Shaping a minibinder against a peptidase A2 domain

A tyrosine sits between a proline and a glutamate in a surface loop of the target, a peptidase A2 domain-containing protein from an unclassified Chloroflexota bacterium. That loop and a nearby stretch running into a strand formed the site for an 86-residue minibinder. Every structure and outcome described here was computed rather than measured.

Target sequence: MISPYSTDYFPAAPTIEVNLGLPYETFRNGLLLAFVDTGADATIVPTRYLVELDAPIDNHKYARSQWGERRMVDIYVLDIGIGDSRILSVETIGDASGEEIVLGRDVLNKLILTLNGPNQFLELRA

Starting binder sequence: MTEIENFVKWLIFKILRYLNKKGVKVEKDNIKIENPEEWYEKMEKGEGGKIPFEDLDGEKYYALIKFLPKEEDAYYPEVNLKVEKQ

Structure prediction before any mutation:
């Protein structure tokens, strides 16, 4: 699977289309754009998508801010579709203020990913 | 979403995921929590109970639920689930 970088960002950002769904359901949403961020520990999902899925809060966890301050975040368990792959039971962080899905290492470490910056595309294999 | 509403959705999710693993075909609407506040109290007390439901073919079952002690910092406890025919 090959995905172009998004040029809506400067510099252009590695992005890929995904599905989100509850673990027991067939994917119901259309494809959503997600950032590929190897620097993120966890996958982050804007709450508008969680509301659309009717996803319940599964857990609370503390996350550390860049200032060292801990804050409580809500965890939602989702399956994530990428290409022909379904990544099961990802503990995603709900984001009430953000607009973007961020794929973190919890998802990315399950994939073979090649970032081709000079040609502004990524390649993904299960 | 209220605390009780979230709990109901979470419990239904746990049941549906378990039933999917067991190959029991159900829709979300087949699983109903008739007395949400009573079930929430059962969770807090580490108790359990039965939820009747039907599969897609109309076969009648119970979902047997047992809430375990909640781990420190957990939002909900672990749940033991079983399924049996009525």
């Amino acid at each position: 699977m090959i995905s172009p970088y998004s040029t809506d960002y400067f510099p252009a950002a590695p992005t890929i289309e995904v599905n989100l769904g509850l673990p027991y359901e067939t994917f119901r949403n259309g494809l959503l754009l997600a950032f590929v961020d190897t620097g993120a520990d966890a996958t982050i999902v804007p709450t508008r998508y969680l509301v659309e899925l009717d996803a319940p809060i599964d857990n609370h966890k503390y996350a550390r801010s860049q200032w060292g301050e801990r804050r409580m975040v809500d965890i939602y368990v989702l399956d994530i579709g990428i290409g022909d792959s379904r990544i099961l039971s990802v503990e995603t962080i709900g984001d009430a203020s953000g607009e973007e899905i961020v794929l973190g290492r919890d998802v990315l470490n399950k994939l073979i990913l090649t970032l081709n910056g000079p040609n502004q595309f990524l390649e993904l294999r299960a | 979403m209220t605390e009780i509403e979230n709990f109901v959705k979470w419990l239904i999710f746990k049941i549906l995921r378990y039933l999917n693993k067991k190959g029991v075909k159900v829709e979300k609407d087949n699983i109903k929590i008739e007395n949400p506040e009573e079930w929430y109290e059962k969770m807090e007390k580490g108790e359990g109970g039965k939820i009747p439901f039907e599969d897609l073919d109309g076969e009648k079952y119970y979902a047997l639920i047992k809430f375990l002690p909640k781990e420190e910092d957990a939002y909900y406890p672990e749940v033991n689930l079983k399924v049996e025919k009525q």

The starting binder laid its first helix across the site. Its N6, K9 and W10 gathered around target P56, while its F13 and R17 rested on target P23. Two binder loop residues also took part, K28 pairing with target D54 and Y75 lying against target I57, N59 and H60. Each design made one substitution in the best design so far and was compared with it.

The loop substitution Y76I in the binder was predicted to weaken binding. Tyrosine and isoleucine alike only grazed target I57 and D58, but the neighboring binder Y75 lost its packing on target N59. The tyrosine at 76 may therefore have helped to shape its own loop. The starting design remained the best so far.

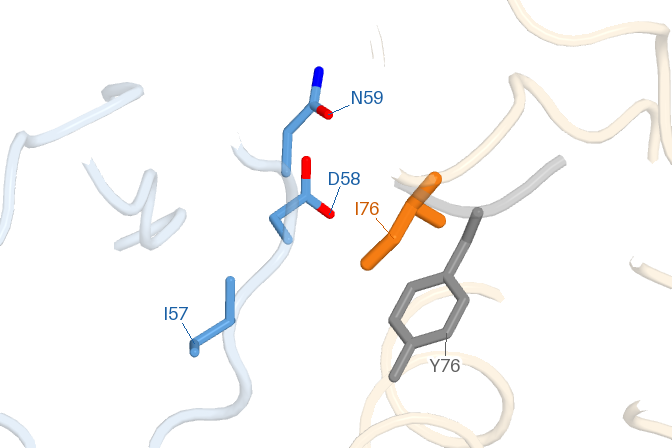
Y76I is shown near target I57, D58 and N59, with the old side chain in gray, the new one in orange and target residues in blue. Each close-up shows one of several predicted models, with close polar atoms joined by dashes; a bond that most other predictions lack is treated as absent in the text.

The R17I mutant was expected to bind about as avidly as the starting design. In the first helix, arginine had packed on target P23 and hydrogen-bonded to target S89. Isoleucine kept only the packing, which suggests that the hydrogen bond was worth little or that the nonpolar side chain made up for it. The substitution was not adopted.

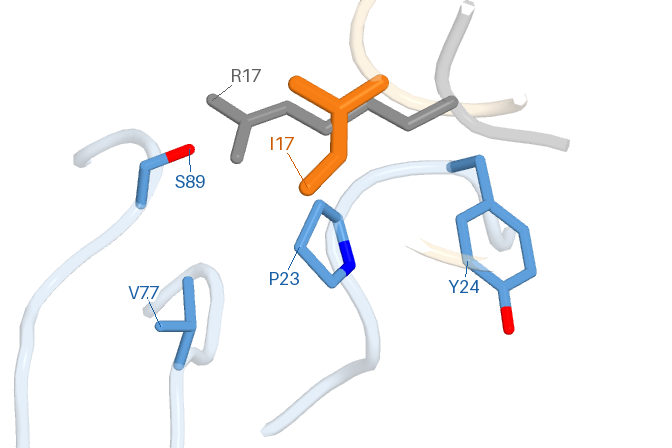
R17I is shown with target P23, Y24, V77 and S89.

With K28E, the binder ranked below the starting design in predicted binding. The loop lysine had formed a salt bridge with target D54, whereas the glutamate lay near the like charge of target E25. Trading attraction for repulsion probably outweighed a new contact between binder M1 and target P56, and the lysine was kept.

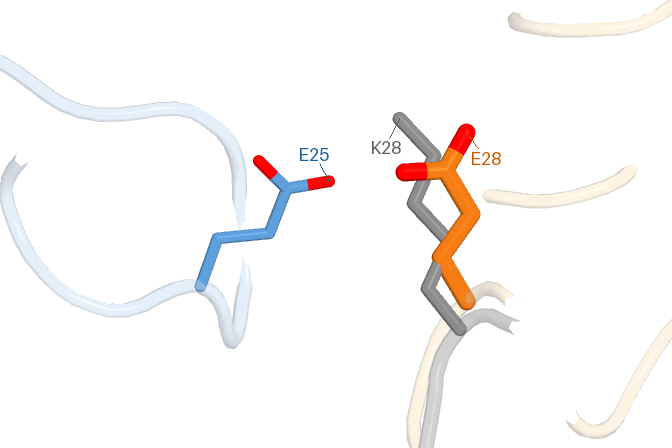
K28E is shown near target E25, with the old binder laid onto the new pose.

For K9V, the model expected binding to fall sharply. This helix lysine had packed on target D54 and P56 and formed a salt bridge with D54. Valine is short, uncharged and less comfortable in a helix, any of which could have mattered. The variant could not be placed reliably on the target, so its contacts were unknown.

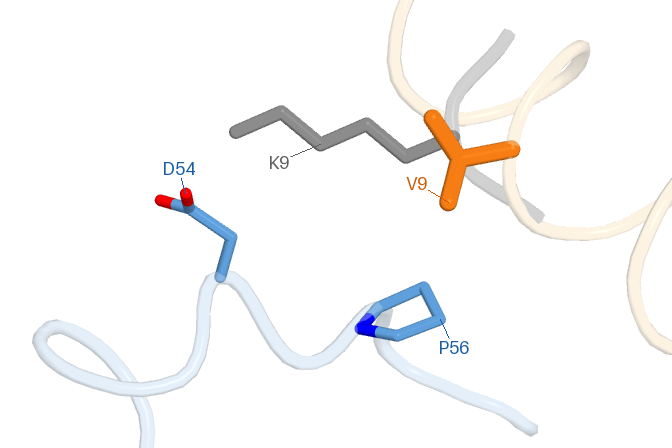
K9V is shown with target D54 and P56.

Following K9N, the binder was predicted to bind more weakly. Asparagine is polar, but like valine it lacks the reach and charge that lysine brought to target D54, and again the docking was uncertain. Together, the two variants suggested that position 9 needed a long, positive side chain, and K9 stayed.

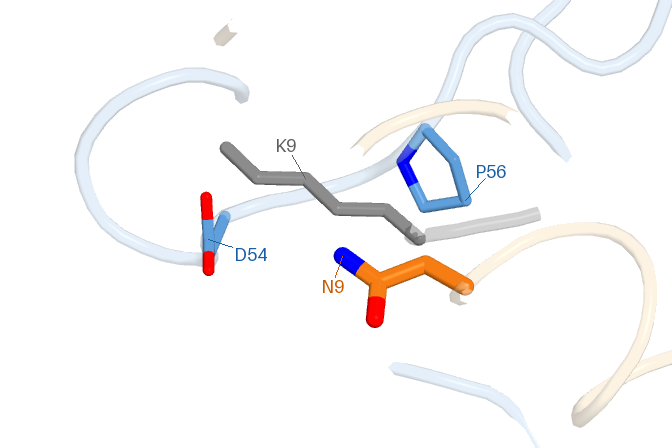
K9N is shown with target D54 and P56.

When the binder was modified through N6K, its computed affinity fell. Near the start of the helix, asparagine had packed on target P56 and I57 and hydrogen-bonded to the I57 backbone. Lysine made no lasting contact. Even on an acidic site, a compact amide that fitted the backbone seemed more useful here than an added positive charge, and N6 was retained.

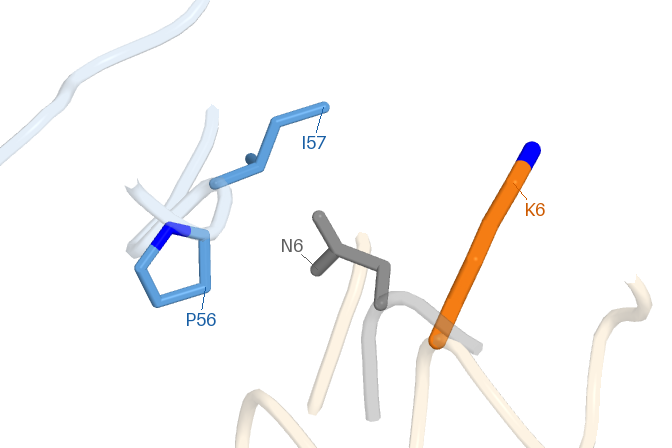
N6K is shown with target P56 and I57.

The helix substitution W10R in the binder was predicted to strengthen binding greatly. Tryptophan had simply packed on target P56. Arginine instead lay against target D58, forming a salt bridge with its side chain and a hydrogen bond with its backbone. The long, charged side chain could satisfy both parts of the aspartate, which probably explains the gain. Elsewhere, binder K9 traded its packing on target D54 for a hydrogen bond to that residue's backbone, while binder M1 met target P56 and binder K28 met target E25. This became the best design so far.

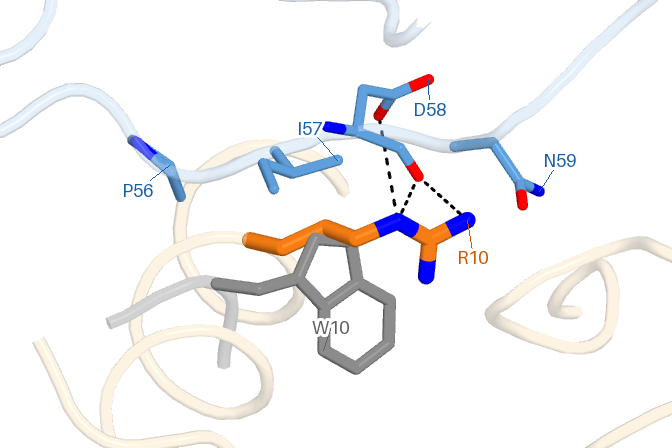
W10R is shown with target P56, I57, D58 and N59.

The R17I mutant, now made with R10 in place, was expected to bind more avidly than the best design so far. In this setting R17 had packed on target Y24 and S89 with no hydrogen bond. Isoleucine kept both contacts and added target P23, although binder K28 left target E25. With no polar bond to give up, a nonpolar side chain apparently suited the proline and tyrosine rings better. The value of a substitution could thus depend on the rest of the binder, and W10R/R17I was carried forward.

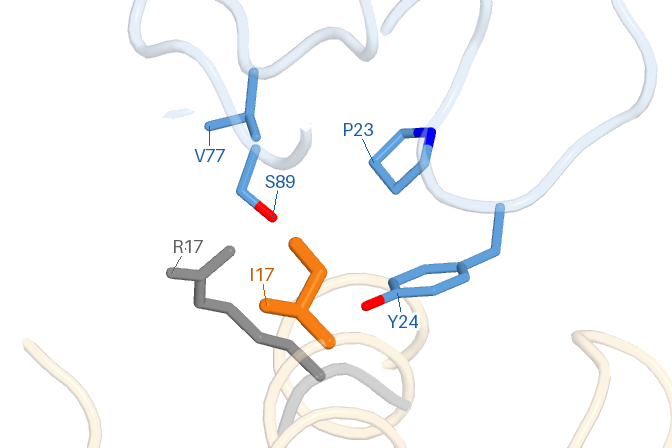
R17I, in the binder carrying R10, is shown with target P23, Y24, V77 and S89.

With Y76M, the binder ranked far below the best design so far in predicted binding. Y76 had by now formed a hydrogen bond to target N59 through its own backbone, but methionine held no stable contact and the binder shifted. Binder R10 reached the backbone of target I57, and binder I17 gained contacts with target V77 and S89. However, binder M1 left target D54, and binder N6 lost its packing on target P56 and its bond to target I57. Since methionine has the same backbone as tyrosine, the ring had probably helped to position the loop. Y76 was kept.

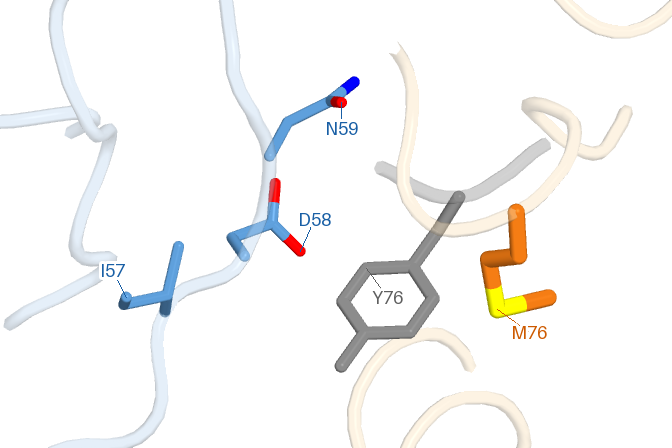
Y76M is shown with target I57, D58 and N59.

For F13Y, the model expected binding to rise. Midway along the helix, phenylalanine had packed on target L22, P23, E25 and P56. Tyrosine gave up P56 but kept the others and hydrogen-bonded to E25. Its ring with a polar tip seemed well matched to a nonpolar patch bordered by a carboxylate. W10R/F13Y/R17I became the best design so far.

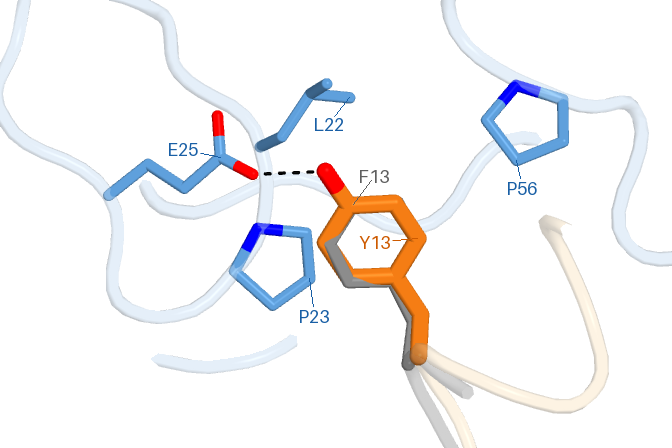
F13Y is shown with target L22, P23, E25 and P56.

Following K14Y, the binder was predicted to bind more weakly. K14, one helical turn from R10, had formed its own salt bridge with target D58. Tyrosine packed on D58 and hydrogen-bonded to it, while binder I17 lost touch with target S89. A neutral hydrogen bond was apparently a poor exchange for the charge pair, and the lysine stayed.

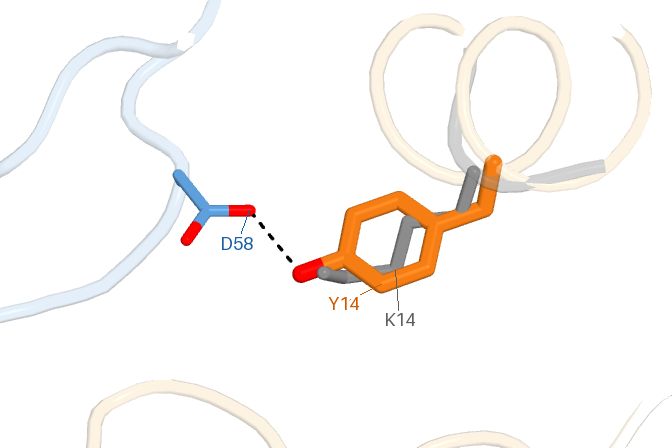
K14Y is shown with target D58.

When the binder was modified through Y76P, its computed affinity fell. Proline, which restricts the backbone and has no amide hydrogen, lost the bond to target N59. The loop's contacts rearranged, with binder D73 pairing with target R70 and binder Y75 forming a backbone-to-backbone bond with target H60. Yet Y75 lost its earlier hydrogen bonds to target H60 and D74, and binder I17 left target S89. As with isoleucine and methionine, removing the tyrosine seemed to unsettle the loop, so it was retained.

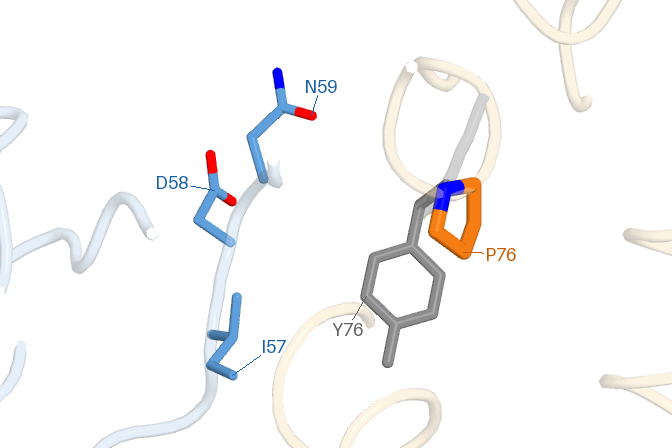
Y76P is shown with target I57, D58 and N59.

The helix substitution Y13W in the binder was predicted to weaken binding severely. Tryptophan packed on target L22, P23 and P56 but lost both the packing and the hydrogen bond that tyrosine had made with target E25. Other binder contacts went too: L16 with target Y24, I17 with target S89, and the Y75 hydrogen bond to target H60. Because phenylalanine had also lacked the E25 bond, the larger ring may have done further harm by disturbing the seating of the helix. Y13 was kept.

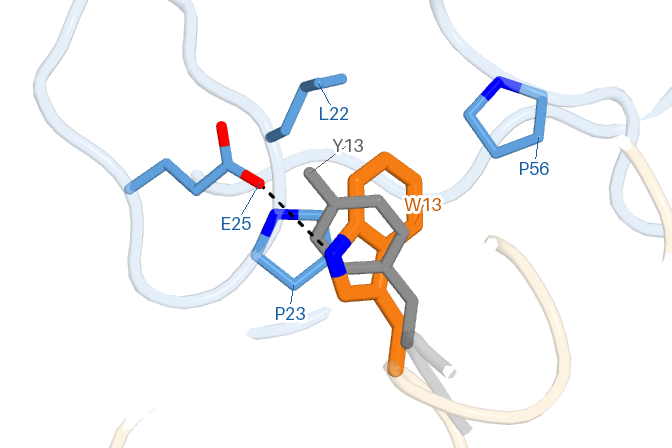
Y13W is shown with target L22, P23, E25 and P56.

The A74V mutant was expected to bind about as well as the best design so far. Both small loop side chains only brushed target N59 and H60, and new packing of binder Y76 on N59 brought no evident benefit. The position appeared peripheral, and the alanine stayed.

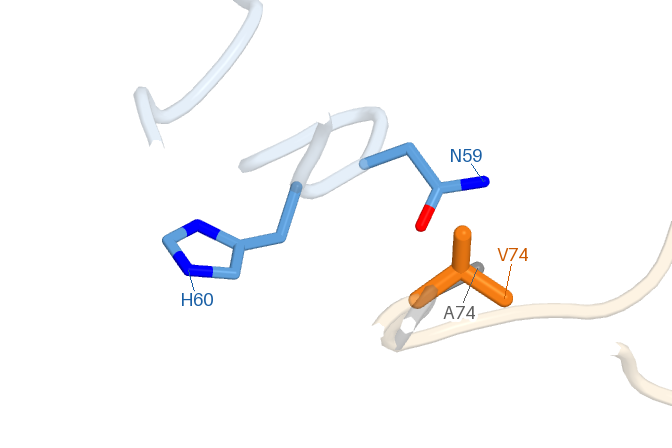
A74V is shown with target N59 and H60.

With D73W, the binder ranked far below the best design so far in predicted binding. The loop aspartate had made only glancing contact with target H60, Y62 and M72. The tryptophan variant had no dependable modelled position, so contacts could not explain the loss, and it was set aside.

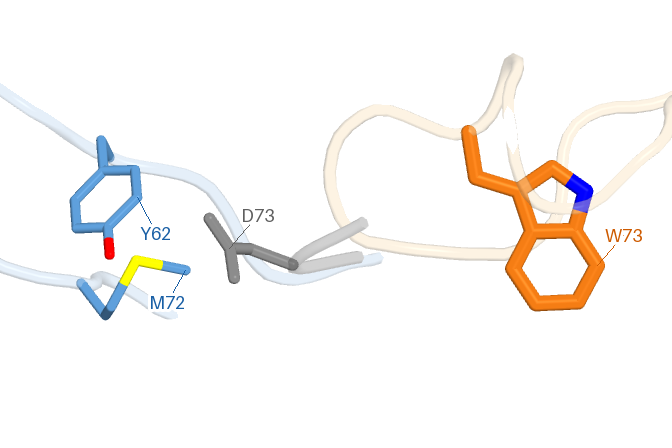
D73W is shown near target Y62 and M72, with the variant laid onto the earlier design's pose.

For D73F, the model expected binding to hold roughly level. Phenylalanine skimmed the same target residues as aspartate, without packing firmly on the nonpolar Y62 or M72. The negative charge therefore seemed dispensable, but the ring offered no advantage and was not adopted.

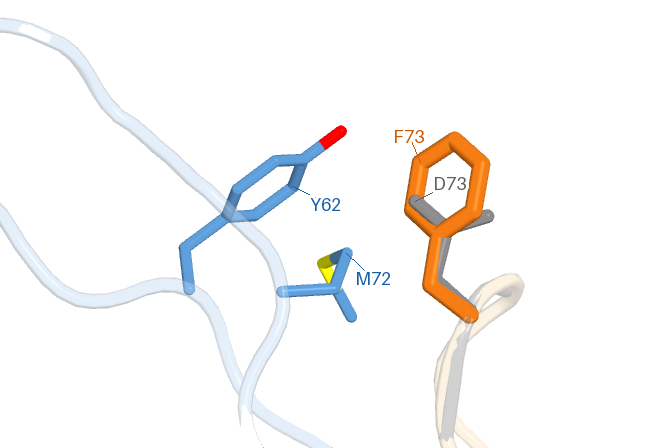
D73F is shown with target Y62 and M72.

Following D73Y, the binder was predicted to bind much more weakly. It took a different pose, in which the tyrosine lacked any consistent target contact. Tyrosine and tryptophan are both larger than phenylalanine and carry a polar group, which may have mattered, but the contacts did not show why. D73 remained.

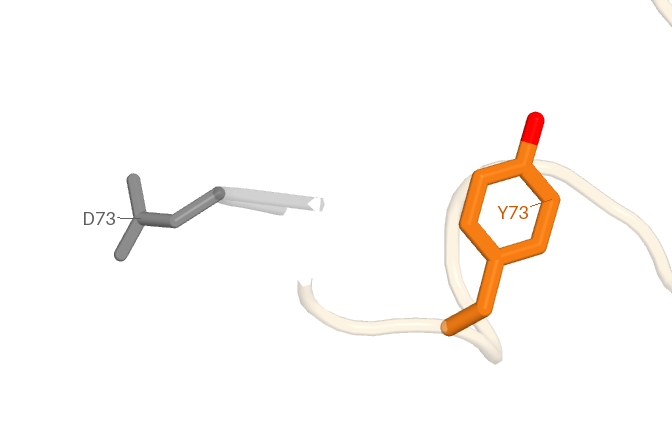
D73Y is shown with the old binder laid onto the new pose and no target residue close enough to be drawn.

When the binder was modified through E78K, its computed affinity held about steady. The loop glutamate had only just reached target N59, and lysine made no persistent contact. With no partner close by, reversing the charge apparently mattered little, and the substitution was not kept.

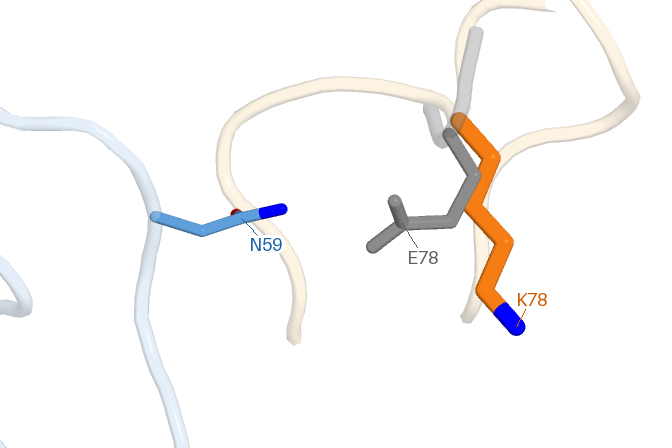
E78K is shown near target N59.

The best design overall was W10R/F13Y/R17I. It had a confidently modelled interface and was predicted to bind far better than the starting design.

Final binder sequence: MTEIENFVKRLIYKILIYLNKKGVKVEKDNIKIENPEEWYEKMEKGEGGKIPFEDLDGEKYYALIKFLPKEEDAYYPEVNLKVEKQ

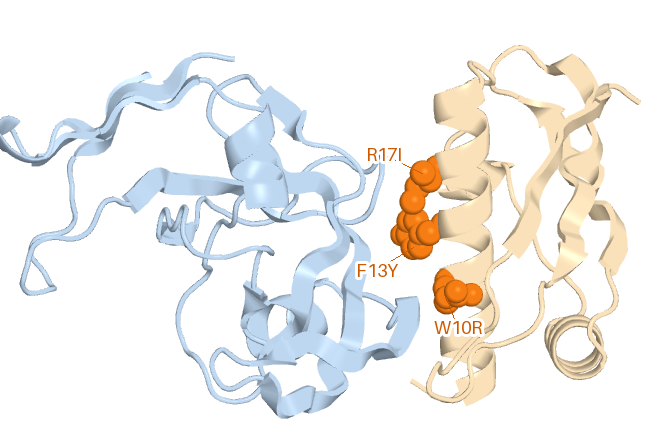
The final complex is shown with the target in pale blue, the binder in pale orange and the side chains that differ from the start as orange spheres.

Taken together, the predictions favored a helix that met the target's aspartates with long, positive side chains: binder K9 at target D54, and binder R10 and K14 at target D58. A small amide at binder position 6 suited the backbone of target I57. Farther along the helix, they favored tyrosine at 13, covering target L22 and P23 while bonding to E25, and, with R10 present, nonpolar isoleucine at 17 against target P23, Y24 and S89. In the binder loop, Y75 carried the contact with target I57, N59, H60 and D74, and tyrosine was preferred at 76 over every replacement tried.

The predictions disfavored removing the positive charge at binder position 9 or 14, lysine at 6, an acidic residue at 28 near target E25, tryptophan at 13, and tryptophan or tyrosine at 73. The changes tried at 74 and 78 made little difference. Positive charge was favored where it could reach a target carboxylate, and an aromatic ring where its size and polarity matched the surface beneath it.